Scientist: The site's most distinctive residue is the methionine that begins the chain, ringed by antibody side chains. The target is an AbrB/MazE/SpoVT family DNA-binding domain-containing protein from Metabacillus idriensis, or possibly one domain of it: MLRFIKEVKLRKNGQILIPSEVRNEFNLKIGNIVKILSEDNSIILTKDKDLKLENESVISQRGSVSIPIEIRKIKKLSENMIFQMGVDKDRKRIYLVPKL

The starting antibody Fv is: VH: QVQLQQPGADLVRPGVSVKLSCKASGYTFTDYYMNWVKQRPGQGLEWIGMIDPYSGLTRLSQKFKDKATLTVDKSSSTAYMQLSSPTSEDSAVYYCAREDSYISGMDYWGQGTLVTVSA VL: DIVLTQSPASLTVSLGQRATISCRASKSVYYLFGDFFEWYQQKPGQPPKLLIYRASNLASGIPARFSGSGSRTDFTLTINPVEADDVATYYCQQDKDFIATFGGGTKLEIK

This is the structural model for those sequences.
């Protein structure tokens, strides 16, 4: 089940900070690769290695991930846009839903 | 405006399963969890369980896992709770209540269905 | 399951006074940036009404004389000043692990 926990902002260069508390919950380390999925009204971050041919981002030294330009264009994302960050522990997924 | 419509009352014979309904309107049904809450006359609130109408995933109180079954019909925006093998202990008001994943509180409630299990 | 213990079971106050209702959880209800803890008001013959969510946030349409405080295991609902319309039973609730539980309720009366 999905639970929204925090608002996060889309920064310049298309980056989203994954808070350290969330990285610890999902065992996400600096330098790890994260798969980035686009669904209906959400962007999904996951470590699922079985998702081949998907967009990827490396967790930066600051704990940020870049949202791919293609996803940003399709979903019409802009700098300073606010997301509701959600977590689903069962599926080991992080959800970003634009706050309207 | 958000509304959860429940029948006001249901008279039930012992041992005959009953299916309670909760019709949602005024919002996107699949965007919110649906909770079910029991209240016996003069007693407190008991959480029965919740269902995610989008996925069909459920969570049930341990007390109710063999008593209650939660389902939804997306096409009619209706949530259901089935009580198996009712006894007099199941005579109560049963509420449905919507929950937002963001707020995490039950922000809209039905008026409740008074279930009476005949002696 | 996380057990919620409300106190007192019953409370009588005068109009304009402060009412304080306590709820203690058997286990912390804190998860990632917040406590998953709510307060509800229920008047006779009505469904419960959400007052406070995430321990301290005032629900939509609820007067500012209601407030919630506390964290982890110890929570308080404060009504100040108490008005005639506040005669009701108050319930605490947690849902930290998507398995919710309610407190036993506190009945507020006005003398």
């Amino acid at each position: 089940m999905l639970r929204f926990i925090k608002e996060v902002k889309l920064r310049k260069n298309g980056q989203i900070l994954i808070p350290s508390e969330v990285r610890n919950e999902f065992n996400l380390k600096i330098g790890n690769i994260v798969k980035i999925l686009s669904e209906d009204n959400s962007i999904i971050l996951t470590k699922d290695k079985d998702l081949k041919l998907e967009n990827e981002s490396v967790i930066s030294q600051r704990g940020s991930v870049s949202i791919p330009i293609e996803i940003r264009k399709i979903k019409k994302l802009s700098e300073n846009m606010i997301f509701q960050m959600g977590v689903d522990k069962d599926r080991k997924r992080i959800y970003l839903v634009p706050k309207l | 405006q958000v509304q959860l419509q429940q029948p006001g009352a249901d008279l039930v014979r012992p041992g005959v399963s009953v299916k309670l309904s909760c019709k949602a309107s005024g919002y996107t049904f699949t965007d919110y969890y649906m909770n079910w809450v029991k209240q016996r006359p003069g007693q407190g609130l008991e959480w029965i369980g919740m269902i995610d109408p989008y996925s069909g995933l459920t969570r049930l109180s341990q007390k109710f896992k063999d008593k209650a079954t939660l389902t939804v019909d997306k096409s009619s925006s209706t949530a259901y709770m089935q009580l198996s093998s009712p006894t007099s202990e199941d005579s109560a008001v049963y509420y449905c209540a919507r929950e937002d994943s963001y707020i995490s509180g039950m922000d809209y409630w039905g008026q409740g269905t008074l279930v009476t299990v005949s002696a | 399951d996380i057990v919620l213990t409300q106190s007192p079971a019953s409370l009588t106050v005068s109009l304009g006074q402060r009412a304080t209702i306590s709820c203690r959880a058997s286990k912390s209800v804190y998860y990632l940036f917040g406590d998953f803890f709510e307060w509800y008001q229920q008047k006779p013959g009505q469904p419960p009404k959400l007052l406070i969510y995430r321990a301290s946030n005032l629900a939509s349409g609820i007067p500012a004389r209601f407030s919630g405080s506390g964290s982890r295991t110890d929570f308080t609902l404060t009504i100040n000043p108490v008005e005639a319309d506040d005669v009701a039973t108050y319930y605490c609730q947690q849902d930290k692990d998507f398995i919710a539980t309610f407190g036993g309720g506190t009945k507020l009366e006005i003398k």

Colleague: Every structure and binding effect here is inferred by computation, not observed. H: and L: mark the antibody's heavy and light chains, unprefixed residues are the target's, and numbering is sequential along each chain. Each mutant is built on and compared with the template, the best design so far.

Scientist: How does H:Tyr33Pro with H:Leu57Pro and L:Phe98Gly compare with the template in predicted affinity?

Colleague: It falls far short, with no reliable pose. All three original residues rest against Met1, while H:Tyr33 also hydrogen-bonds to the Leu2 backbone and L:Phe98 lies against Arg3. Prolines and glycine probably dismantle the methionine's pocket.

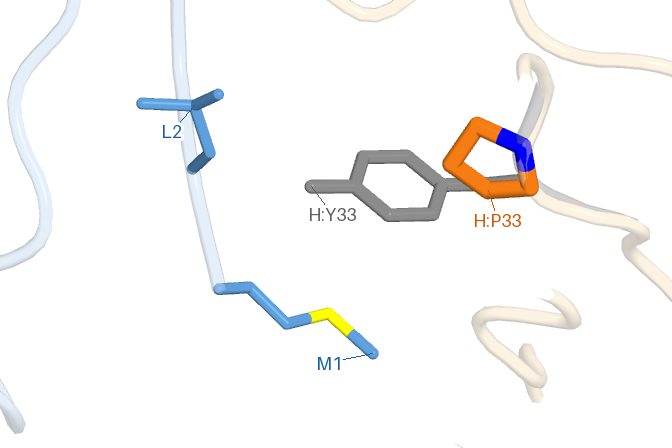
H:Tyr33Pro overlaid on the template's pose near Met1 and Leu2, with the old side chain gray, the new one orange and target residues blue. Each close-up shows one of several predicted models, with close polar atoms joined by dashes; the text goes by what most predictions agree on, which may be fewer bonds.

Scientist: With L:Tyr31Phe, would the modelled binder hold on more firmly?

Colleague: No, much less firmly, and its placement becomes uncertain. This CDR-L1 tyrosine lies against Glu25 and Lys89, hydrogen-bonding to the glutamate. Phenylalanine lacks only the hydroxyl, suggesting that these charged neighbors need a polar partner.

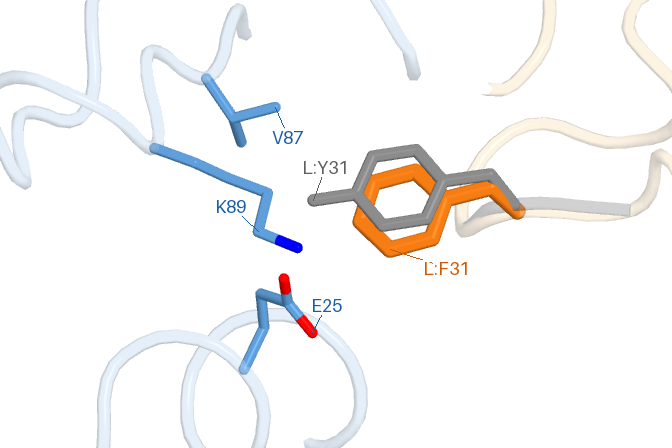
L:Tyr31Phe overlaid on the template's pose near Glu25, Val87 and Lys89.

Scientist: Is the mutant with H:Ser55Ala, H:Leu57Val and L:Phe33Glu predicted to bind more strongly?

Colleague: No, it appears far weaker, without a dependable pose. H:Ser55 only grazes Arg91 and H:Leu57 contacts Met1, but L:Phe33 covers Ile5, Lys6, Pro19 and Glu21. Burying an acid beside Glu21 could be costly, though the three effects cannot be separated.

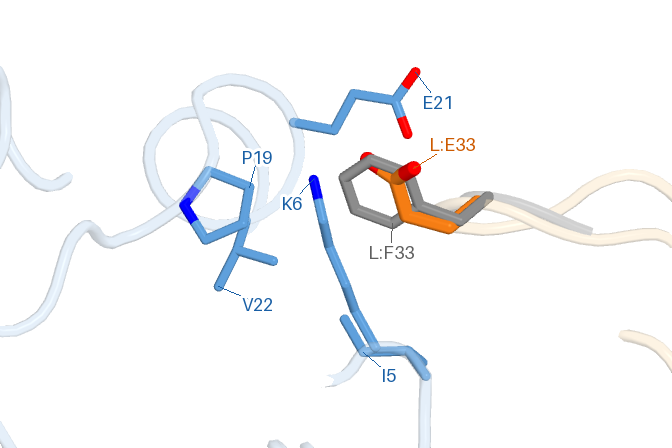
L:Phe33Glu with Ile5, Lys6, Pro19, Glu21 and Val22.

Scientist: Weaker or stronger in the predictions: H:Leu57Glu?

Colleague: Much weaker, with no trustworthy pose. The CDR-H2 leucine gives Met1 a hydrophobic neighbor, and in this template a charged substitute apparently cannot make up for it.

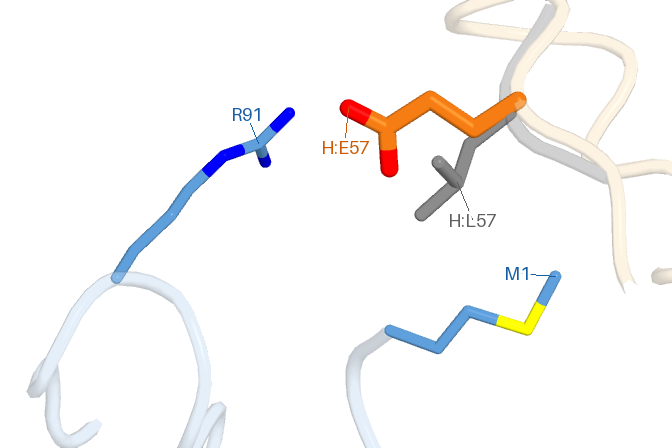
H:Leu57Glu overlaid on the template's pose near Met1 and Arg91.

Scientist: Is predicted binding enhanced by H:Ser101Ile, L:Asp95Thr and L:Phe98Asn together?

Colleague: No, greatly diminished, and the pose is unresolved. H:Ser101 pairs backbone to backbone with Phe4, L:Asp95 forms a salt bridge with Arg3, and L:Phe98 contacts Met1 and Arg3. Removing both a charge and a ring from around that arginine may be the problem.

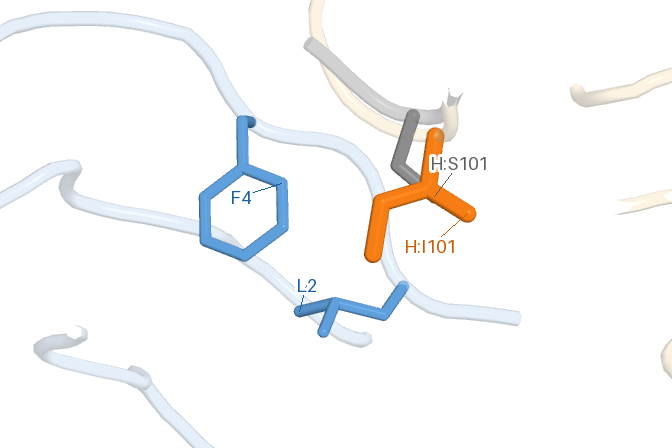
H:Ser101Ile overlaid on the template's pose near Leu2 and Phe4.

Scientist: How would modelled binding shift with H:Tyr54Lys, H:Leu57Glu and L:Tyr31Asp?

Colleague: It would probably strengthen, and this becomes the template. L:Asp31 trades the hydrogen bond with Glu25 for a salt bridge to Lys89. H:Glu57 still contacts Met1 and gains a salt bridge to Arg91. Each acid also sits near a like charge, Glu25 and Asp90 respectively. Position H:54 gives up a faint contact with Asp40.

Elsewhere, Arg3 loses a hydrogen bond from the L:Lys96 backbone but gains a salt bridge from H:Glu99 and a hydrogen bond from H:Ser104. Since H:Leu57Glu fares badly alone, its effect seems to depend on its companions, and no single replacement earns the credit.

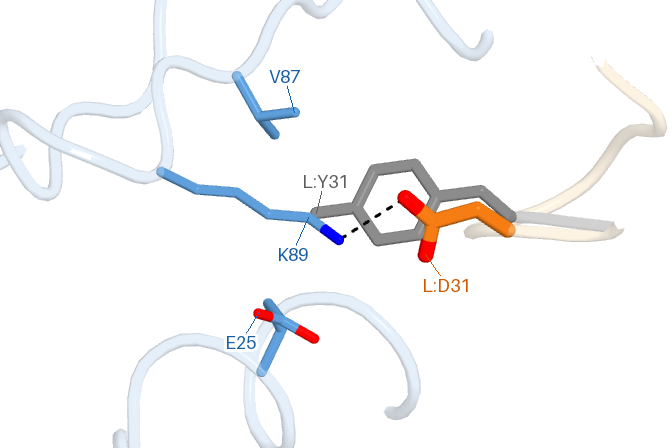
L:Tyr31Asp with Glu25, Val87 and Lys89.

Scientist: How does L:Phe33Trp compare with the new template?

Colleague: Its predicted affinity falls short. Tryptophan covers the same Ile5, Lys6, Pro19 and Glu21, while L:Asp97 gains a salt bridge to Lys89 and L:Phe98 reaches Leu2. These contacts don't explain the decline; perhaps the larger ring fits less comfortably.

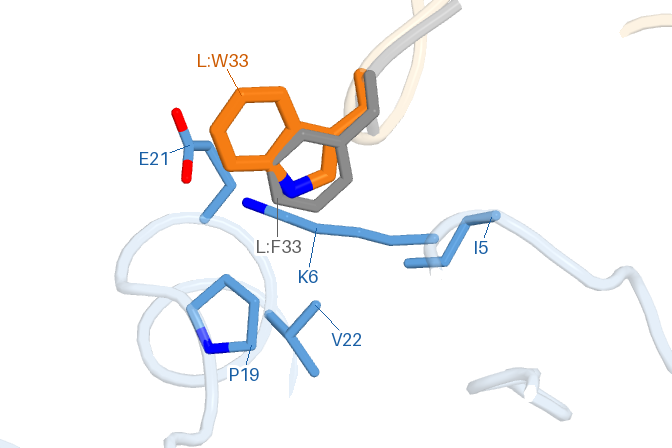
L:Phe33Trp with Ile5, Lys6, Pro19, Glu21 and Val22.

Scientist: Would H:Ser101Ile, H:Ser104Leu and L:Phe98Asn give a firmer hold?

Colleague: No, the modelled hold is much looser. H:Ile101 keeps the Phe4 backbone pairing and reaches Leu2, and L:Asp97 bridges to Lys89. But H:Leu104 touches Arg3 without the serine's hydrogen bond, and L:Asn98 offers Met1 and Arg3 no ring. Those losses may outweigh the gains.

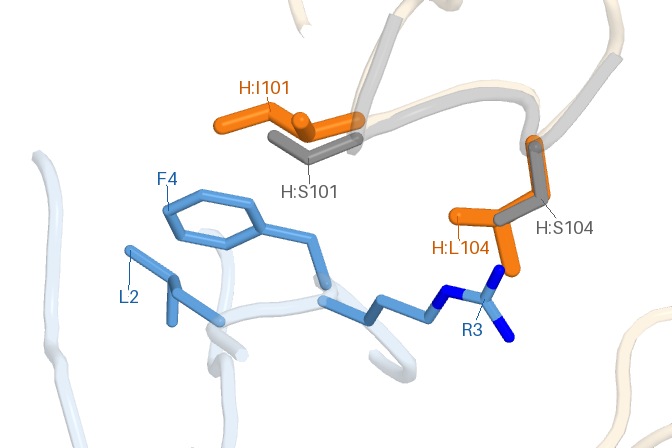
H:Ser101Ile and H:Ser104Leu with Leu2, Arg3 and Phe4.

Scientist: Is L:Lys96Arg predicted to bind more strongly?

Colleague: No, it appears comparable, so the template stays. Either residue only brushes Arg3, and the charge is unchanged.

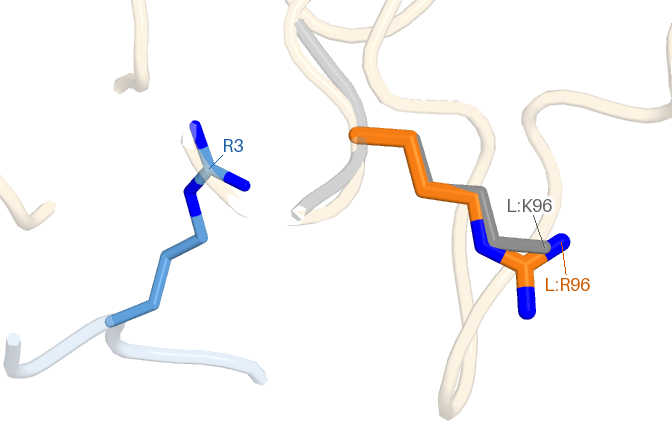
L:Lys96Arg beside Arg3.

Scientist: Weaker or stronger: H:Tyr102Asn with L:Asp31Asn and L:Asp97Trp?

Colleague: Predicted to be far weaker, with no convincing pose. The mutant removes the ring lying against Phe4 and Gln84, neutralizes the partner of Lys89, and adds bulk at the edge of Arg3. Any of these could contribute.

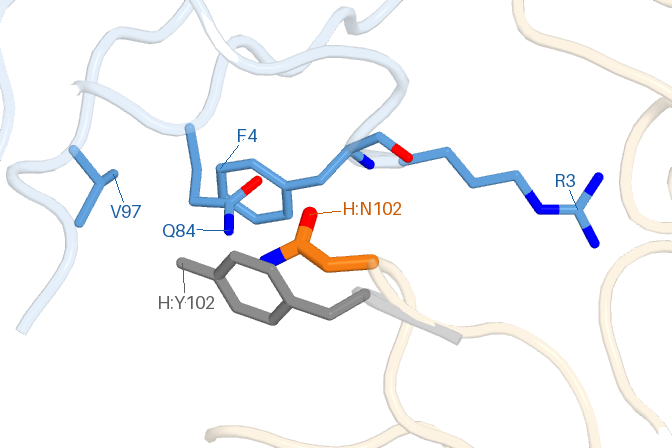
H:Tyr102Asn overlaid on the template's pose near Arg3, Phe4, Gln84 and Val97.

Scientist: Is binding enhanced by H:Thr58Ser, L:Leu32Ile and L:Phe33Leu?

Colleague: No, it is computed to diminish. Position H:58 remains marginal to Met1. L:Ile32 keeps Ile5, Glu21 and Glu25 but exchanges Val87 for Val22 and Lys89. L:Leu33 retains its neighbors, its backbone and L:Tyr30 gain hydrogen bonds to Glu21, and L:Asp97 bridges to Lys89. The contacts offer no clear explanation, though the original shapes may fill this patch better.

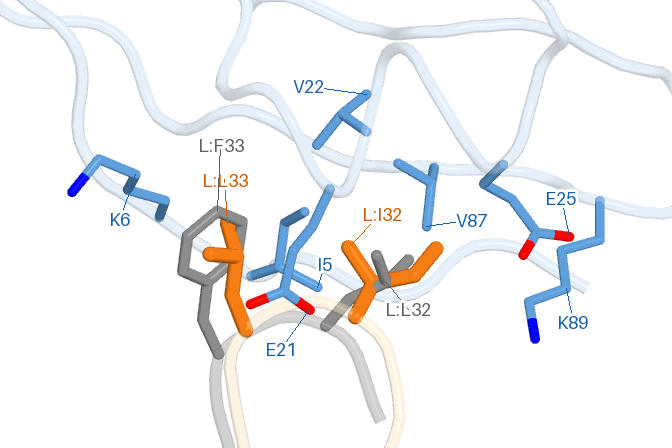
L:Leu32Ile and L:Phe33Leu with Ile5, Lys6, Glu21, Val22, Glu25, Val87 and Lys89.

Scientist: How would binding shift with H:Tyr102Val, H:Ser104Leu and L:Asp95Val?

Colleague: The prediction is a sharp weakening. H:Val102 keeps Phe4 but loses Gln84. Arg3 loses the H:Ser104 hydrogen bond and the L:Asp95 salt bridge, although the backbone bond from L:95 survives. Hydrophobic neighbors probably leave its charge poorly satisfied.

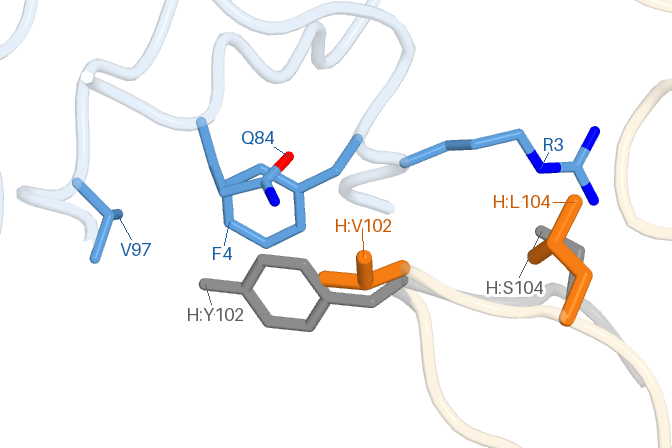
H:Tyr102Val and H:Ser104Leu with Arg3, Phe4, Gln84 and Val97.

Scientist: How does H:Tyr33His with H:Arg59Lys and H:Tyr102Trp compare with the template?

Colleague: It falls short in predicted affinity. H:Trp102 spreads onto Leu2, Met85, Gly86 and Val97, hydrogen-bonds to Gln84, and takes over the Phe4 backbone pairing from H:Ser101. However, H:His33 loses the Leu2 backbone bond and H:Lys59 loses the salt bridge to Asp90. Arg3 also parts from H:Glu99 and sits near the positive L:Arg54. Broader packing apparently fails to repay these polar losses.

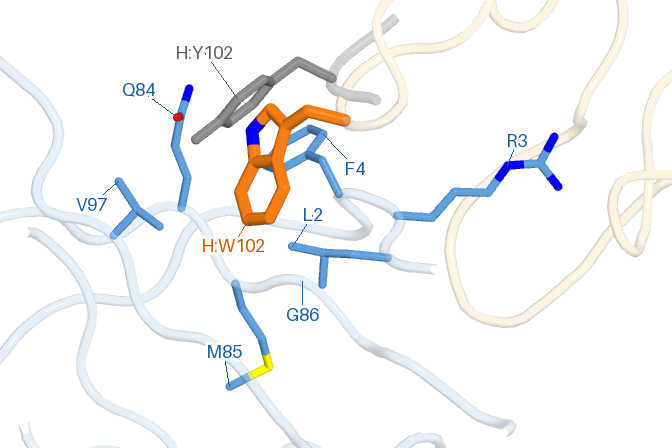
H:Tyr102Trp with Leu2, Arg3, Phe4, Gln84, Met85, Gly86 and Val97.

Scientist: Would the binder hold more firmly with H:Ser104Asn, L:Asp95Glu and L:Phe98Tyr?

Colleague: No, far less firmly in the model. L:Tyr98 adds a hydrogen bond to the Met1 backbone, and H:Tyr102 moves from Gln84 toward Leu2 and Val97. But Arg3 loses its hydrogen bond from H:104 and its salt bridges from L:95 and H:Glu99. The replacements are conservative, which suggests that side-chain length matters around this arginine.

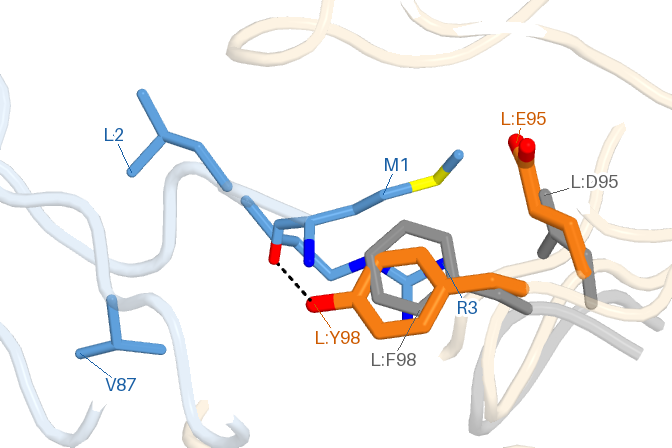
L:Phe98Tyr and L:Asp95Glu with Met1, Leu2, Arg3 and Val87.

Scientist: Is L:Phe33Lys predicted to bind more strongly?

Colleague: No, it appears much weaker. Lysine forms a salt bridge with Glu21 but approaches the like-charged Lys6 and loses Pro19, while H:Ser104 releases Arg3. With both charges nearby, this partly hydrophobic patch seems best suited to a neutral ring of phenylalanine's size.

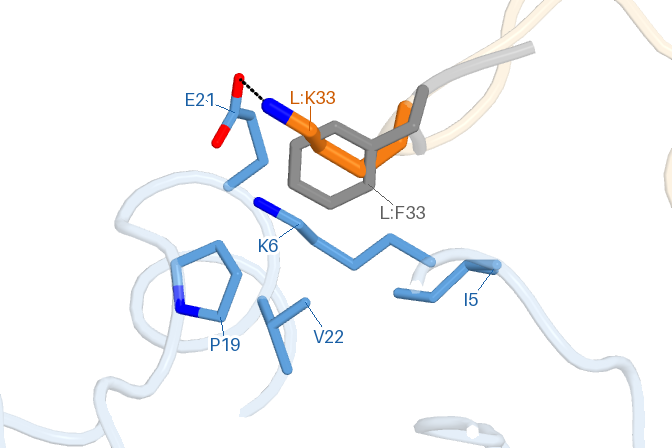
L:Phe33Lys with Ile5, Lys6, Pro19, Glu21 and Val22.

Scientist: Weaker or stronger: L:Phe98Leu?

Colleague: Much weaker, by prediction. The pose shifts, leaving the leucine against Ile74 instead of Met1 and Arg3, and Arg3 loses both H:Glu99 and H:Ser104. Hydrophobicity alone seems insufficient; the flat ring may help seat the start of the target chain.

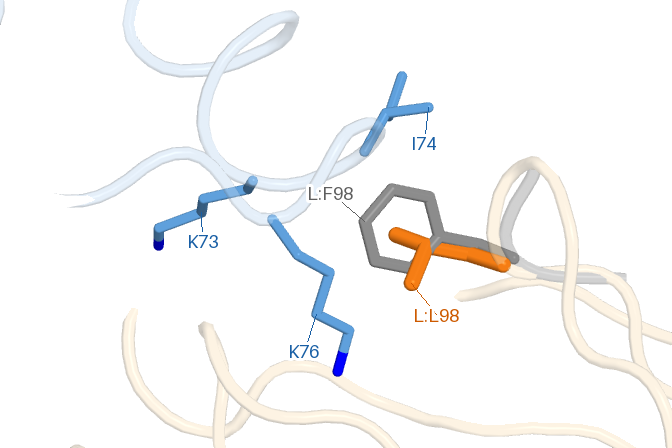
L:Phe98Leu near Lys73, Ile74 and Lys76, with the template overlaid on the mutant's pose.

Scientist: Is modelled binding enhanced by L:Gly34Asn?

Colleague: Yes, enhanced, and the replacement is kept. Glycine makes no lasting contact, whereas asparagine hydrogen-bonds to the Ile5 backbone. It probably helps by adding a bond along the target's strand without sacrificing another.

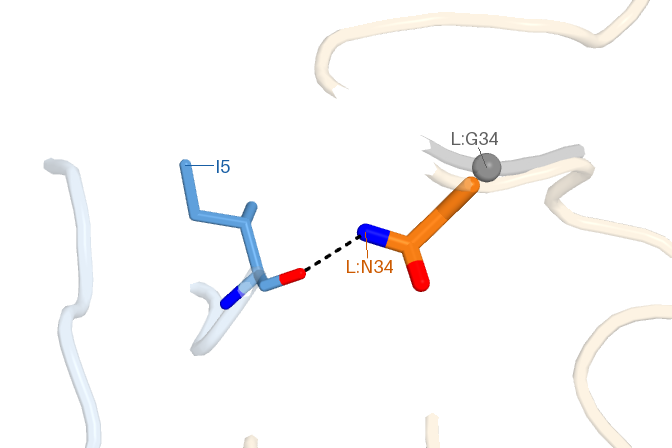
L:Gly34Asn beside Ile5.

Scientist: Which design is best overall?

Colleague: The one carrying H:Tyr54Lys, H:Leu57Glu, L:Tyr31Asp and L:Gly34Asn. It is predicted to bind far better than the start, with a confidently modelled interface: VH: QVQLQQPGADLVRPGVSVKLSCKASGYTFTDYYMNWVKQRPGQGLEWIGMIDPKSGETRLSQKFKDKATLTVDKSSSTAYMQLSSPTSEDSAVYYCAREDSYISGMDYWGQGTLVTVSA VL: DIVLTQSPASLTVSLGQRATISCRASKSVYDLFNDFFEWYQQKPGQPPKLLIYRASNLASGIPARFSGSGSRTDFTLTINPVEADDVATYYCQQDKDFIATFGGGTKLEIK

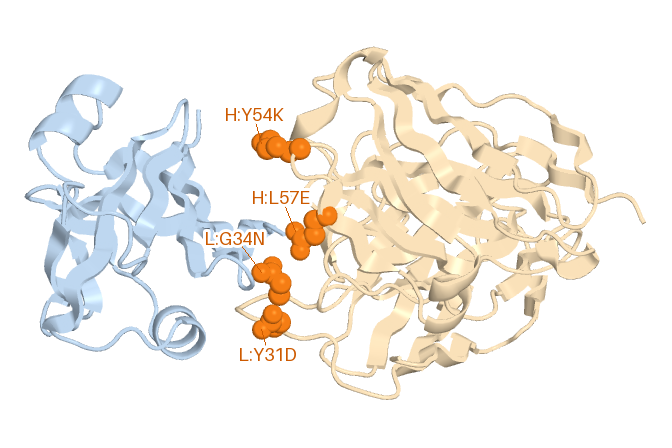
The final complex, with the target pale blue, the binder pale orange and side chains that differ from the start as orange spheres.

Scientist: So what does this target want from a binder?

Colleague: The predictions favor enclosing its first few residues. Met1 sits among H:Tyr33, H:Met50, H:Glu57, H:Arg59 and L:Phe98. Arg3 prefers well-placed polar partners, L:Asp95, H:Glu99 and H:Ser104, with the rings of L:Phe36 and L:Phe98 alongside. The backbone from Leu2 to Ile5 takes hydrogen bonds from H:Tyr33, L:Asp95, H:Ser101, L:Arg54 and L:Asn34.

Beside these, they favor a ring at H:102 against Phe4, and L:Leu32 and L:Phe33 over the patch around Ile5 and Glu21. At the rim, L:Asp31, H:Arg59 and H:Glu57 complement Lys89, Asp90 and Arg91, although the two acids are supported only as part of a combination.

They disfavor charge or extra bulk at L:33, losing the ring at L:98, phenylalanine at L:31, and combinations that strip Arg3 of its polar partners, even when new contacts appear elsewhere.